Binder design against a Streptomyces acyl-CoA ligase

The target is an acyl-CoA ligase from Streptomyces, possibly a single domain of it: MPGTECRVADPDTGVPLGPGETGQVQVRGPQLMAGYLGESGPPADADGWFSTGDAGRIGPDGELYLADRLDDVFSYDSELVSPTAVEAVLAADARVEDCVAVGWPDPVHGALTWLGVVLADPAAPGLLDVLDSIVETANEQLAPHERIRRVEVLDTVPRTPAGKPERRSLRRALRLRAAAEAAV

The starting design is a 64-residue minibinder: MELLEFEPDLRDGRSVALLLDDDGIYVVLVIREDGDDITYITLRTKDEDEARETFEAIVKELRR

Predicted structure:
Amino acid sequence: MPGTECRVADPDTGVPLGPGETGQVQVRGPQLMAGYLGESGPPADADGWFSTGDAGRIGPDGELYLADRLDDVFSYDSELVSPTAVEAVLAADARVEDCVAVGWPDPVHGALTWLGVVLADPAAPGLLDVLDSIVETANEQLAPHERIRRVEVLDTVPRTPAGKPERRSLRRALRLRAAAEAAV
Amino acid sequence: MELLEFEPDLRDGRSVALLLDDDGIYVVLVIREDGDDITYITLRTKDEDEARETFEAIVKELRR
């Protein structure tokens, strides 16, 4: 919309973030300030910014990239990780049929990147060496805080009819499993 | 969760663990510490024989 401004801000402090940093997408504009979004959305802050509930970043081209709901984003050492950005790196690998990234709770780092992967050839010999190769290739392209540290082979990625991963169920399951592992 | 079996010092800085959680699920993990620390969950099953066979097969593979 003409007159509408967008920025990416720290979801906890509201401070604007710089290029390359993942945060909450906020919008401001005359239509939004007149209550165009209605009462069902969150209220604007004192400066007129509405929080969208989406996570995004400003790319090197100056464009806004929207990838995730903020609820799906997780933190490694206080740096936010976009699950969809991790998944995009894996999508370029022909050995990966499908994948899903979720935060695995970790008492030291906050969360680790957990990758569920559906292999194009799950019956191929040398499964561990194939997984290592996939993960090493992906981790070379990921920022240190994004790097995959937990991996699980899946038969399928659970998805809604609209094709979105069912991340809420996965987050709940991984929280319980991580707590159980920490108790060992 | 209970650690049932653990085989350290396998090739490329790997170790293998067999665990049993409070819900009766056996879990086989392969842990790589050569460089980045990565954990692979290779199997989750209620079938103890399947879990132990998988653990032993992975250990054998990683010895040579």
């Amino acid at each position: 919309m003409p007159g509408t401004e967008c920025r990416v801000a720290d979801p906890d402090t509201g401070v604007p973030l710089g290029p390359g940093e993942t945060g909450q997408v906020q919008v401001r504009g005359p239509q939004l300030m007149a209550g165009y979004l209605g009462e069902s959305g969150p209220p604007a802050d004192a400066d007129g910014w509405f929080s969208t509930g989406d996570a995004g970043r400003i790319g090197p081209d100056g464009e806004l990239y929207l990838a995730d709901r903020l609820d799906d984003v997780f933190s490694y050492d206080s740096e936010l990780v976009s699950p969809t950005a991790v998944e995009a790196v894996l999508a370029a690998d022909a050995r990966v049929e499908d994948c899903v990234a979720v935060g695995w709770p970790d008492p030291v780092h906050g969360a680790l990147t957990w990758l569920g992967v559906v292999l194009a050839d799950p019956a191929a010999p040398g499964l561990l060496d194939v997984l290592d190769s996939i993960v090493e290739t992906a981790n070379e392209q990921l920022a240190p805080h994004e790097r995959i540290r937990r991996v699980e082979v899946l038969d399928t990625v659970p998805r809604t009819p609209a094709g979105k991963p069912e991340r809420r169920s996965l987050r709940r399951a991984l929280r319980l499993r991580a707590a159980a592992e920490a108790a060992v | 969760m209970e650690l049932l079996e653990f085989e350290p010092d396998l090739r490329d800085g790997r170790s293998v663990a067999l665990l049993l959680d409070d819900d009766g699920i056996y879990v086989v993990l392969v842990i790589r510490e050569d460089g980045d620390d990565i954990t692979y969950i290779t199997l989750r099953t209620k079938d103890e024989d399947e879990a132990r066979e998988t653990f032993e097969a992975i250990v054998k593979e990683l010895r040579r």

All structures and binding outcomes here are computer predictions, not measurements.

The first variant makes two loop changes, R11E and R14F. The binder's Arg11 has no stable contact with the target, while its Arg14 forms a salt bridge with the target's Asp132. True or false: these changes cost the binder some of its binding.

Prediction: False; binding is retained, and the starting design stays in place. Glu11 remains out of contact, while Phe14 and the binder's Tyr40 pack against the target's Leu128. Hydrophobic contact may make up for the lost salt bridge.

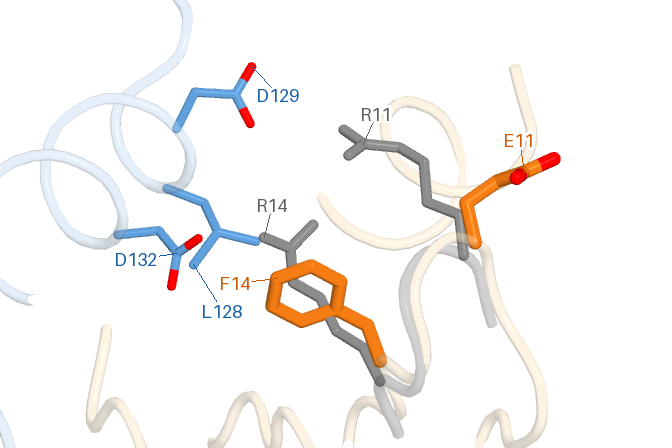
R14F and R11E near the target's Leu128 and Asp132, with old side chains in gray, new ones in orange and target residues in blue. The close-ups each come from a single predicted structure, whose polar contacts are dashed; the discussion ignores those that don't recur across predictions.

Next come R32Y and Y40H. The binder's Arg32, in a loop, forms a salt bridge with the target's Glu136, and its Tyr40, in the fourth strand, grazes Val151. Does this variant bind more tightly than the starting design?

Prediction: No, less tightly, and it is set aside. It finds no reliable position on the target, so its contacts cannot explain the loss, and either change could be responsible.

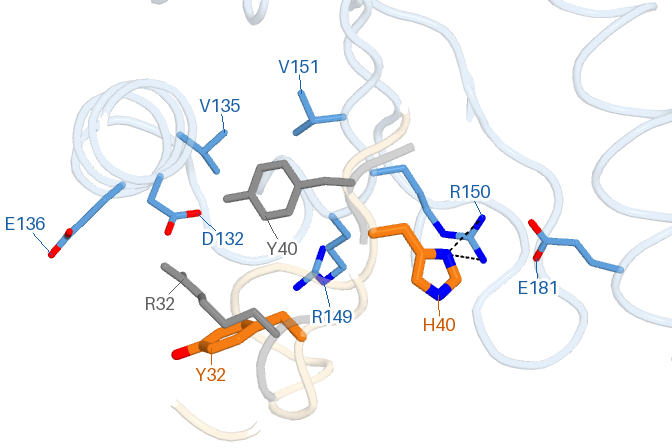
Y40H and R32Y with the target's Asp132, Glu136 and Val151.

E61F alters the binder's helix, where Glu61 lies close to another negative charge, the target's Asp129. Would you keep this variant or drop it?

Prediction: Either way; binding hardly shifts, so the starting design stays. Phe61 packs against the target's Leu128 and Asp129, but trading the like charge for a ring apparently brings little net gain.

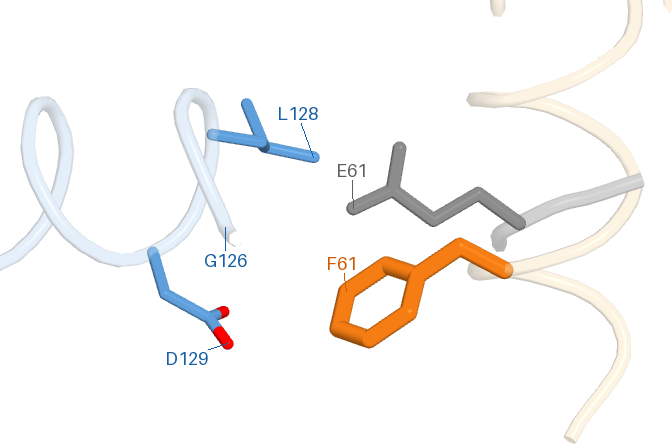
E61F beside the target's Leu128 and Asp129.

R14K swaps one positive side chain for another at the binder's salt bridge to the target's Asp132. Does the binder become less sticky?

Prediction: No, about equally sticky, and the change is not carried forward. Lys14 makes the same salt bridge, which probably explains the tie.

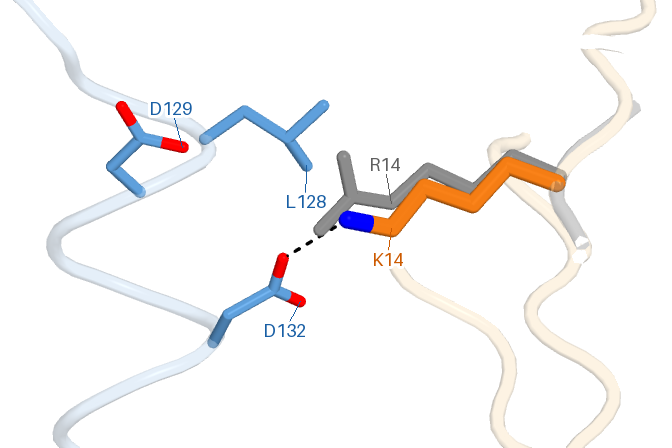
R14K with the target's Leu128, Asp129 and Asp132.

Y40P and R44E both fall in the binder's fourth strand. Tyr40 lightly touches the target's Val151, and Arg44 packs against Arg177 despite their shared positive charge. How does this variant bind compared with the starting design?

Prediction: Much more weakly, so it is discarded. No dependable bound arrangement emerges. Glutamate might seem a natural partner for the target's arginine, but proline lacks a backbone NH and fits strands poorly. A distorted strand is plausible, though the two effects cannot be separated.

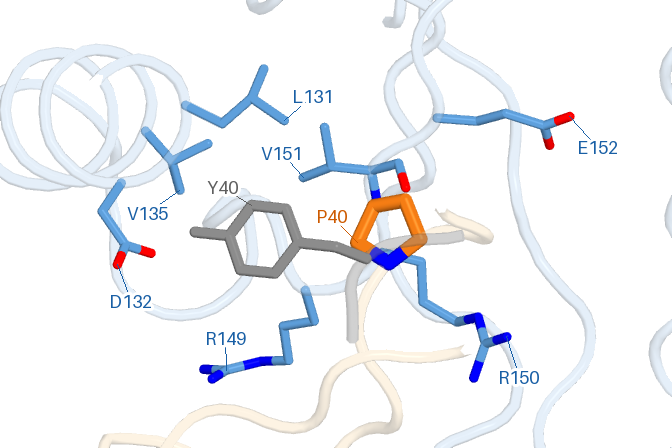
Y40P, with the variant laid onto the earlier design's pose, near the target's Arg149, Arg150 and Val151.

E33K reverses the charge of a binder loop residue that makes no lasting contact with the target. True or false: this costs the binder some of its binding.

Prediction: False; it gains binding and becomes the best design so far. Lys33 makes no lasting contact either, so direct interactions do not explain the gain. An effect on loop shape or overall charge is possible.

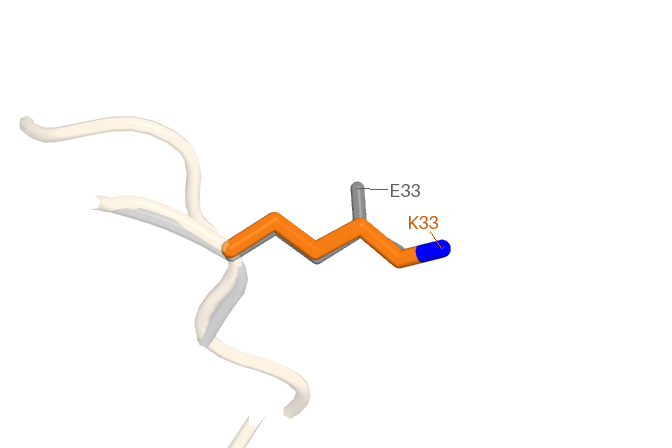
E33K, with no target residue close enough to be drawn.

With Lys33 in place, the next variant adds E2M and I41W. The binder's Glu2, in the first strand, just reaches the target's Val184. Its Ile41, in the fourth, hydrogen-bonds backbone to backbone with Val151 and packs against Glu152. Does this variant bind more tightly than the best design so far?

Prediction: No, less tightly, and both changes are dropped. Met2 has no stable contact. Trp41 packs against the target's Leu128, Leu131 and Val151, but without the backbone bond. Its bulk may disturb the strand pairing, although E2M could also contribute.

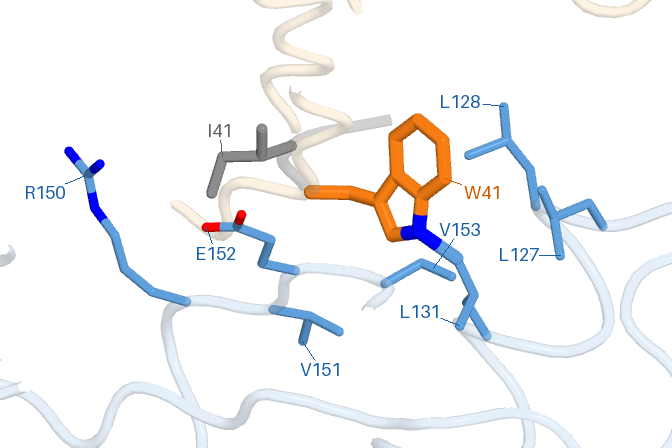
I41W among the target's Leu128, Leu131 and Val151.

R14K returns, now with R32E. In the best design so far, the binder's Arg14 forms a salt bridge with the target's Asp132, and its Arg32 pairs with both Asp132 and Glu136. Would you keep this variant or drop it?

Prediction: Drop it; binding suffers. Lys14 keeps the bridge and packs against Leu128, but Glu32 puts a negative charge beside Asp132, as does the binder's Asp12. The binder's Asp36 also loses its salt bridge to the target's Arg149. Since R14K alone made little difference earlier, repulsion from R32E is the likelier cause.

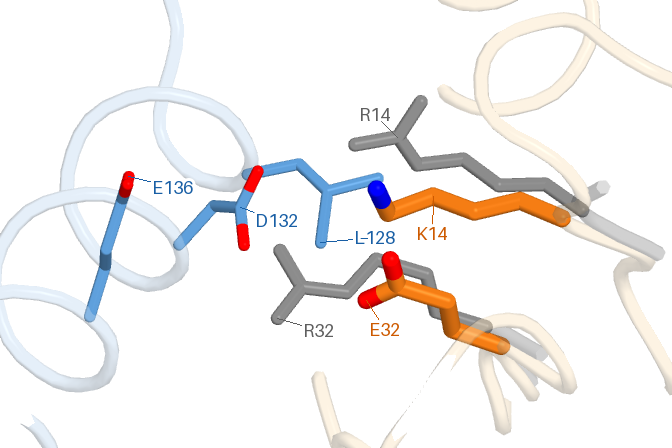
R32E and R14K with the target's Leu128, Asp132 and Glu136.

I38T puts a smaller, polar side chain in the loop before the binder's fourth strand. Ile38 brushes the target's Val135, Asn139, Ile148, Arg149 and Val151. Does the binder become less sticky?

Prediction: No, it becomes stickier, making this the best design so far. The binder shifts, and Thr38 only grazes the target's Arg149. The binder's Tyr40 takes over from Thr39 the backbone hydrogen bond to Arg149 and packs against Arg150, while Thr39 packs against Arg149. The binder's Arg32 and Asp36 lose their salt bridges to Asp132 and Arg149, respectively. The gain may come from the way the strand settles.

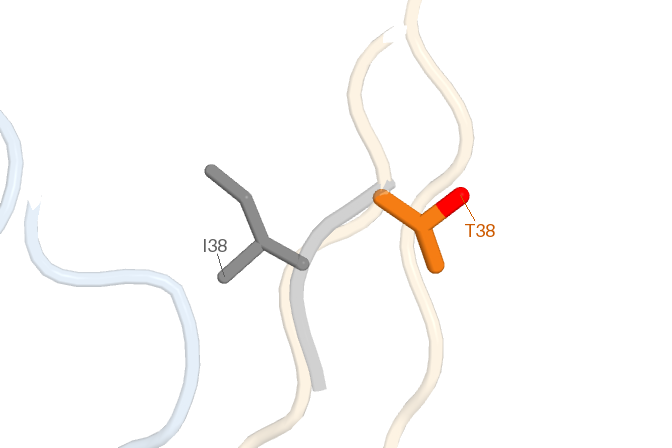
I38T, with the old binder laid onto the new pose and no target residue close enough to be drawn.

Building on Lys33 and Thr38, the next variant makes T42V and E61H. The binder's Thr42, in the fourth strand, forms backbone hydrogen bonds with the target's Val151 and Val153 and packs against Glu152. Its Glu61 still sits near Asp129. How does this variant bind compared with the best design so far?

Prediction: More weakly, so it is not kept. The binder moves again, leaving Val42 without stable contact and His61 only just reaching Asp129. The earlier salt bridges from Arg32 and Asp36 return, but Tyr40 loses its hold on the target's Arg149 and Arg150. Poorer strand pairing may be the cause, though neither change can be singled out.

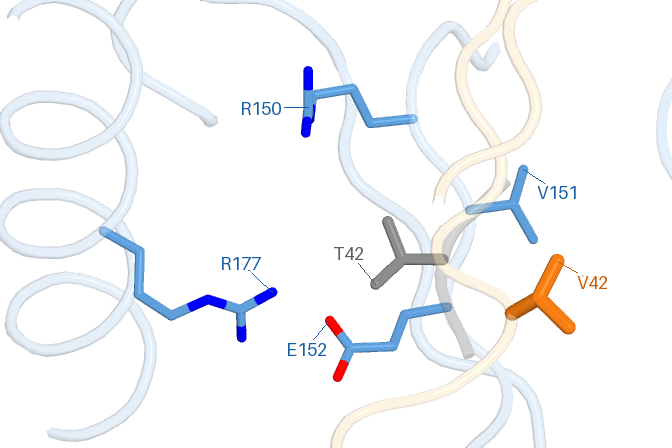
T42V near the target's Val151, Glu152 and Arg177.

L29H and T42N introduce polar side chains into neighboring binder strands. Leu29, in the third strand, grazes the target's Glu181, and Thr42 pairs with Val151 and Val153. True or false: this costs the binder some of its binding.

Prediction: True, much binding is lost, and the variant is discarded. His29 lightly touches the target's Arg150 and Glu181. Asn42 keeps the bond to Val151 but not to Val153, and the binder's Met1 leaves the target's Ala180. Asparagine favors strands less than threonine, and histidine may pack less well than leucine, so either could be at fault.

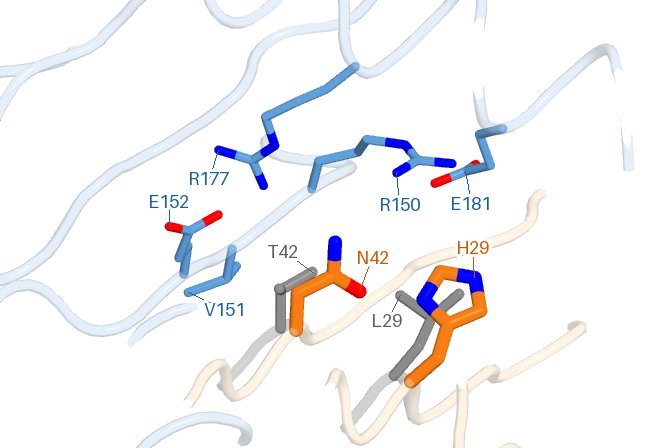
T42N and L29H with the target's Arg150, Val151 and Glu181.

Now E61H is combined with I41T. The binder's Ile41 at this stage packs against the target's Leu131 and Val151, and its Glu61 lies near Asp129. Does this variant bind more tightly than the best design so far?

Prediction: Yes, more tightly, and both changes are carried forward. Thr41 packs against the target's Leu128 and Val151, and His61 hydrogen-bonds to Asp129. Threonine keeps the branched shape that suits a strand, while histidine replaces a repulsion with an attraction. Both may help, but E61H also appeared in a weaker variant, so the credit belongs to the pair.

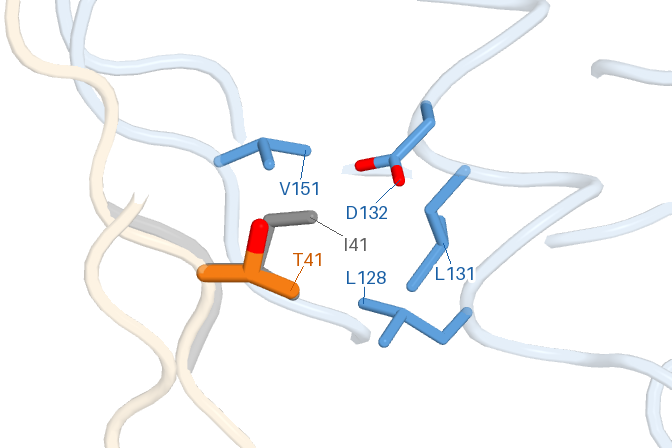
I41T with the target's Leu128, Leu131 and Val151.

L19Y enlarges a residue in the binder's second strand, where Leu19 makes glancing contact with the target's Val184. Would you keep this variant or drop it?

Prediction: Drop it; binding suffers. Tyr19 grazes the target's Glu181 instead. The binder's His61 gains packing against Asp129, but its Thr41 loses contact with Leu128. The larger ring may unsettle the fit without earning a firm contact of its own.

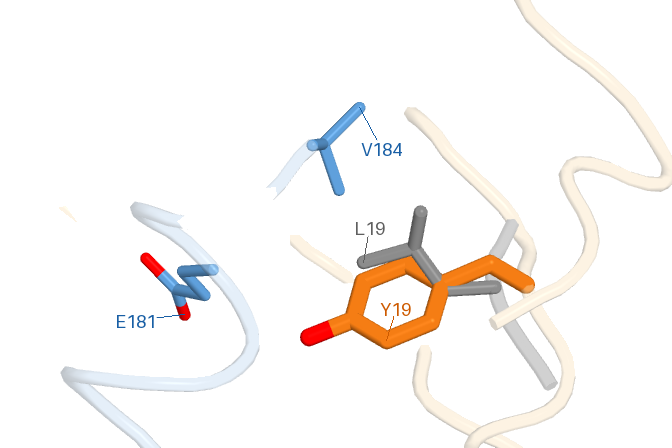
L19Y near the target's Glu181 and Val184.

H61I places a hydrophobic side chain where the binder's His61 hydrogen-bonds to the target's Asp129. Does the binder become less sticky?

Prediction: Yes, less sticky, so His61 stays. Ile61 makes no stable contact, and the binder's Asp37 loses a salt bridge with the target's Arg147. Isoleucine's side chain cannot donate a hydrogen bond, which suggests that histidine's bond to Asp129 is useful here.

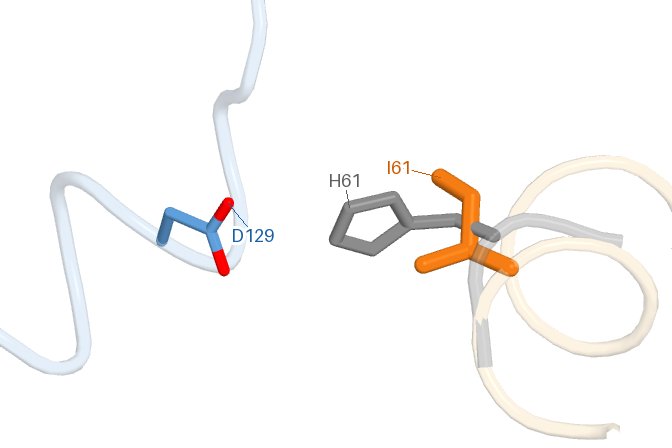
H61I beside the target's Asp129.

Another variant joins R32P with T42V. The binder's Arg32 forms a salt bridge with the target's Glu136, and its Thr42 pairs with Val151 and Val153 while packing against Glu152. How does this variant bind compared with the best design so far?

Prediction: More tightly, and both changes are kept. Pro32 has no stable contact, and Val42 only brushes the target's Leu127 and Val153. The binder shifts, letting Thr38 pack against Val135 and Arg149 and hydrogen-bond to the backbone of Ile148. The binder's Asp37 lets go of Arg147, and its Tyr40 leaves Arg149 and Arg150, while Thr39 and Thr41 now do the strand pairing. Proline may stiffen the loop in a way that favors this alignment, but T42V accompanied a loss earlier, and neither change is tested alone.

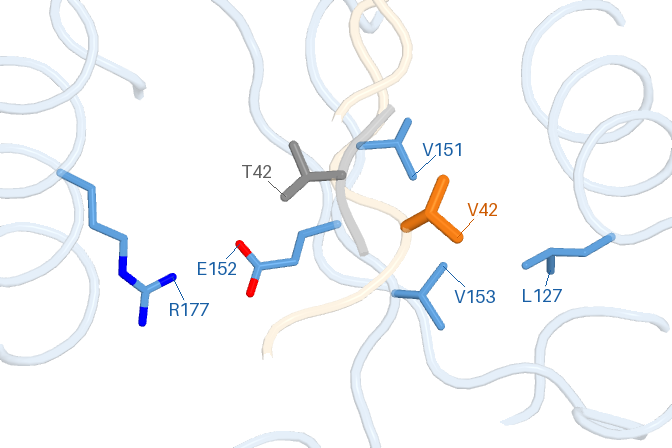
T42V with the target's Leu127, Val151 and Val153.

This last variant is the best overall. It carries R32P, E33K, I38T, I41T, T42V and E61H, and is predicted to bind far better than the start, with a confidently modelled interface.

Its sequence is: MELLEFEPDLRDGRSVALLLDDDGIYVVLVIPKDGDDTTYTVLRTKDEDEARETFEAIVKHLRR

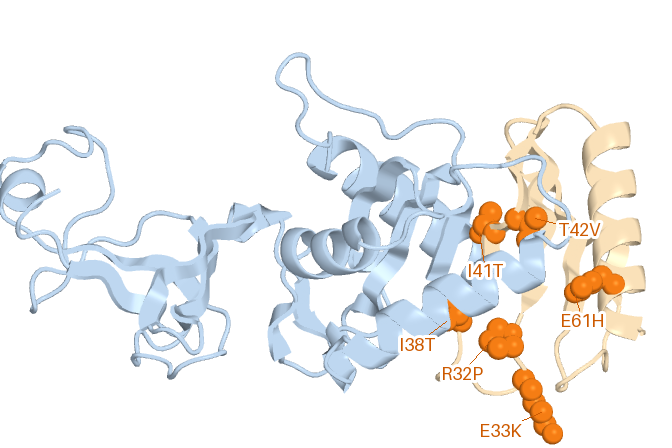
The whole final complex, with the target in pale blue, the binder in pale orange and side chains that differ from the start as orange spheres.

Above all, the predictions favor a binder strand paired with the target's stretch from Arg149 to Val153. The binder's Thr39 and Thr41 supply the backbone hydrogen bonds, and Thr38 anchors the adjoining loop. Small, branched side chains suit positions 38, 41 and 42. Between the pairing residues, the aromatic Tyr40 packs against the target's Leu131, Val135 and Val151 and hydrogen-bonds to Asp132.

Around that strand, the predictions favor hydrophobic cover for the target's Leu128, from the binder's Val30 and Leu62, and a hydrogen-bond donor such as His61 facing Asp129. Arginine or lysine at binder position 14 pairs with Asp132, though phenylalanine is tolerated in the variant tried. The binder's Met1 and Leu29 pack against the target's C-terminal end, and its Arg44 rests against Arg177. The salt bridge from position 32 proves dispensable in the model.

The predictions disfavor Tyr19 and Ile61 in the binder. With less certainty, because these came in paired changes, they also argue against a negative charge at 32, proline or histidine at 40, tryptophan at 41, and histidine at 29 together with asparagine at 42.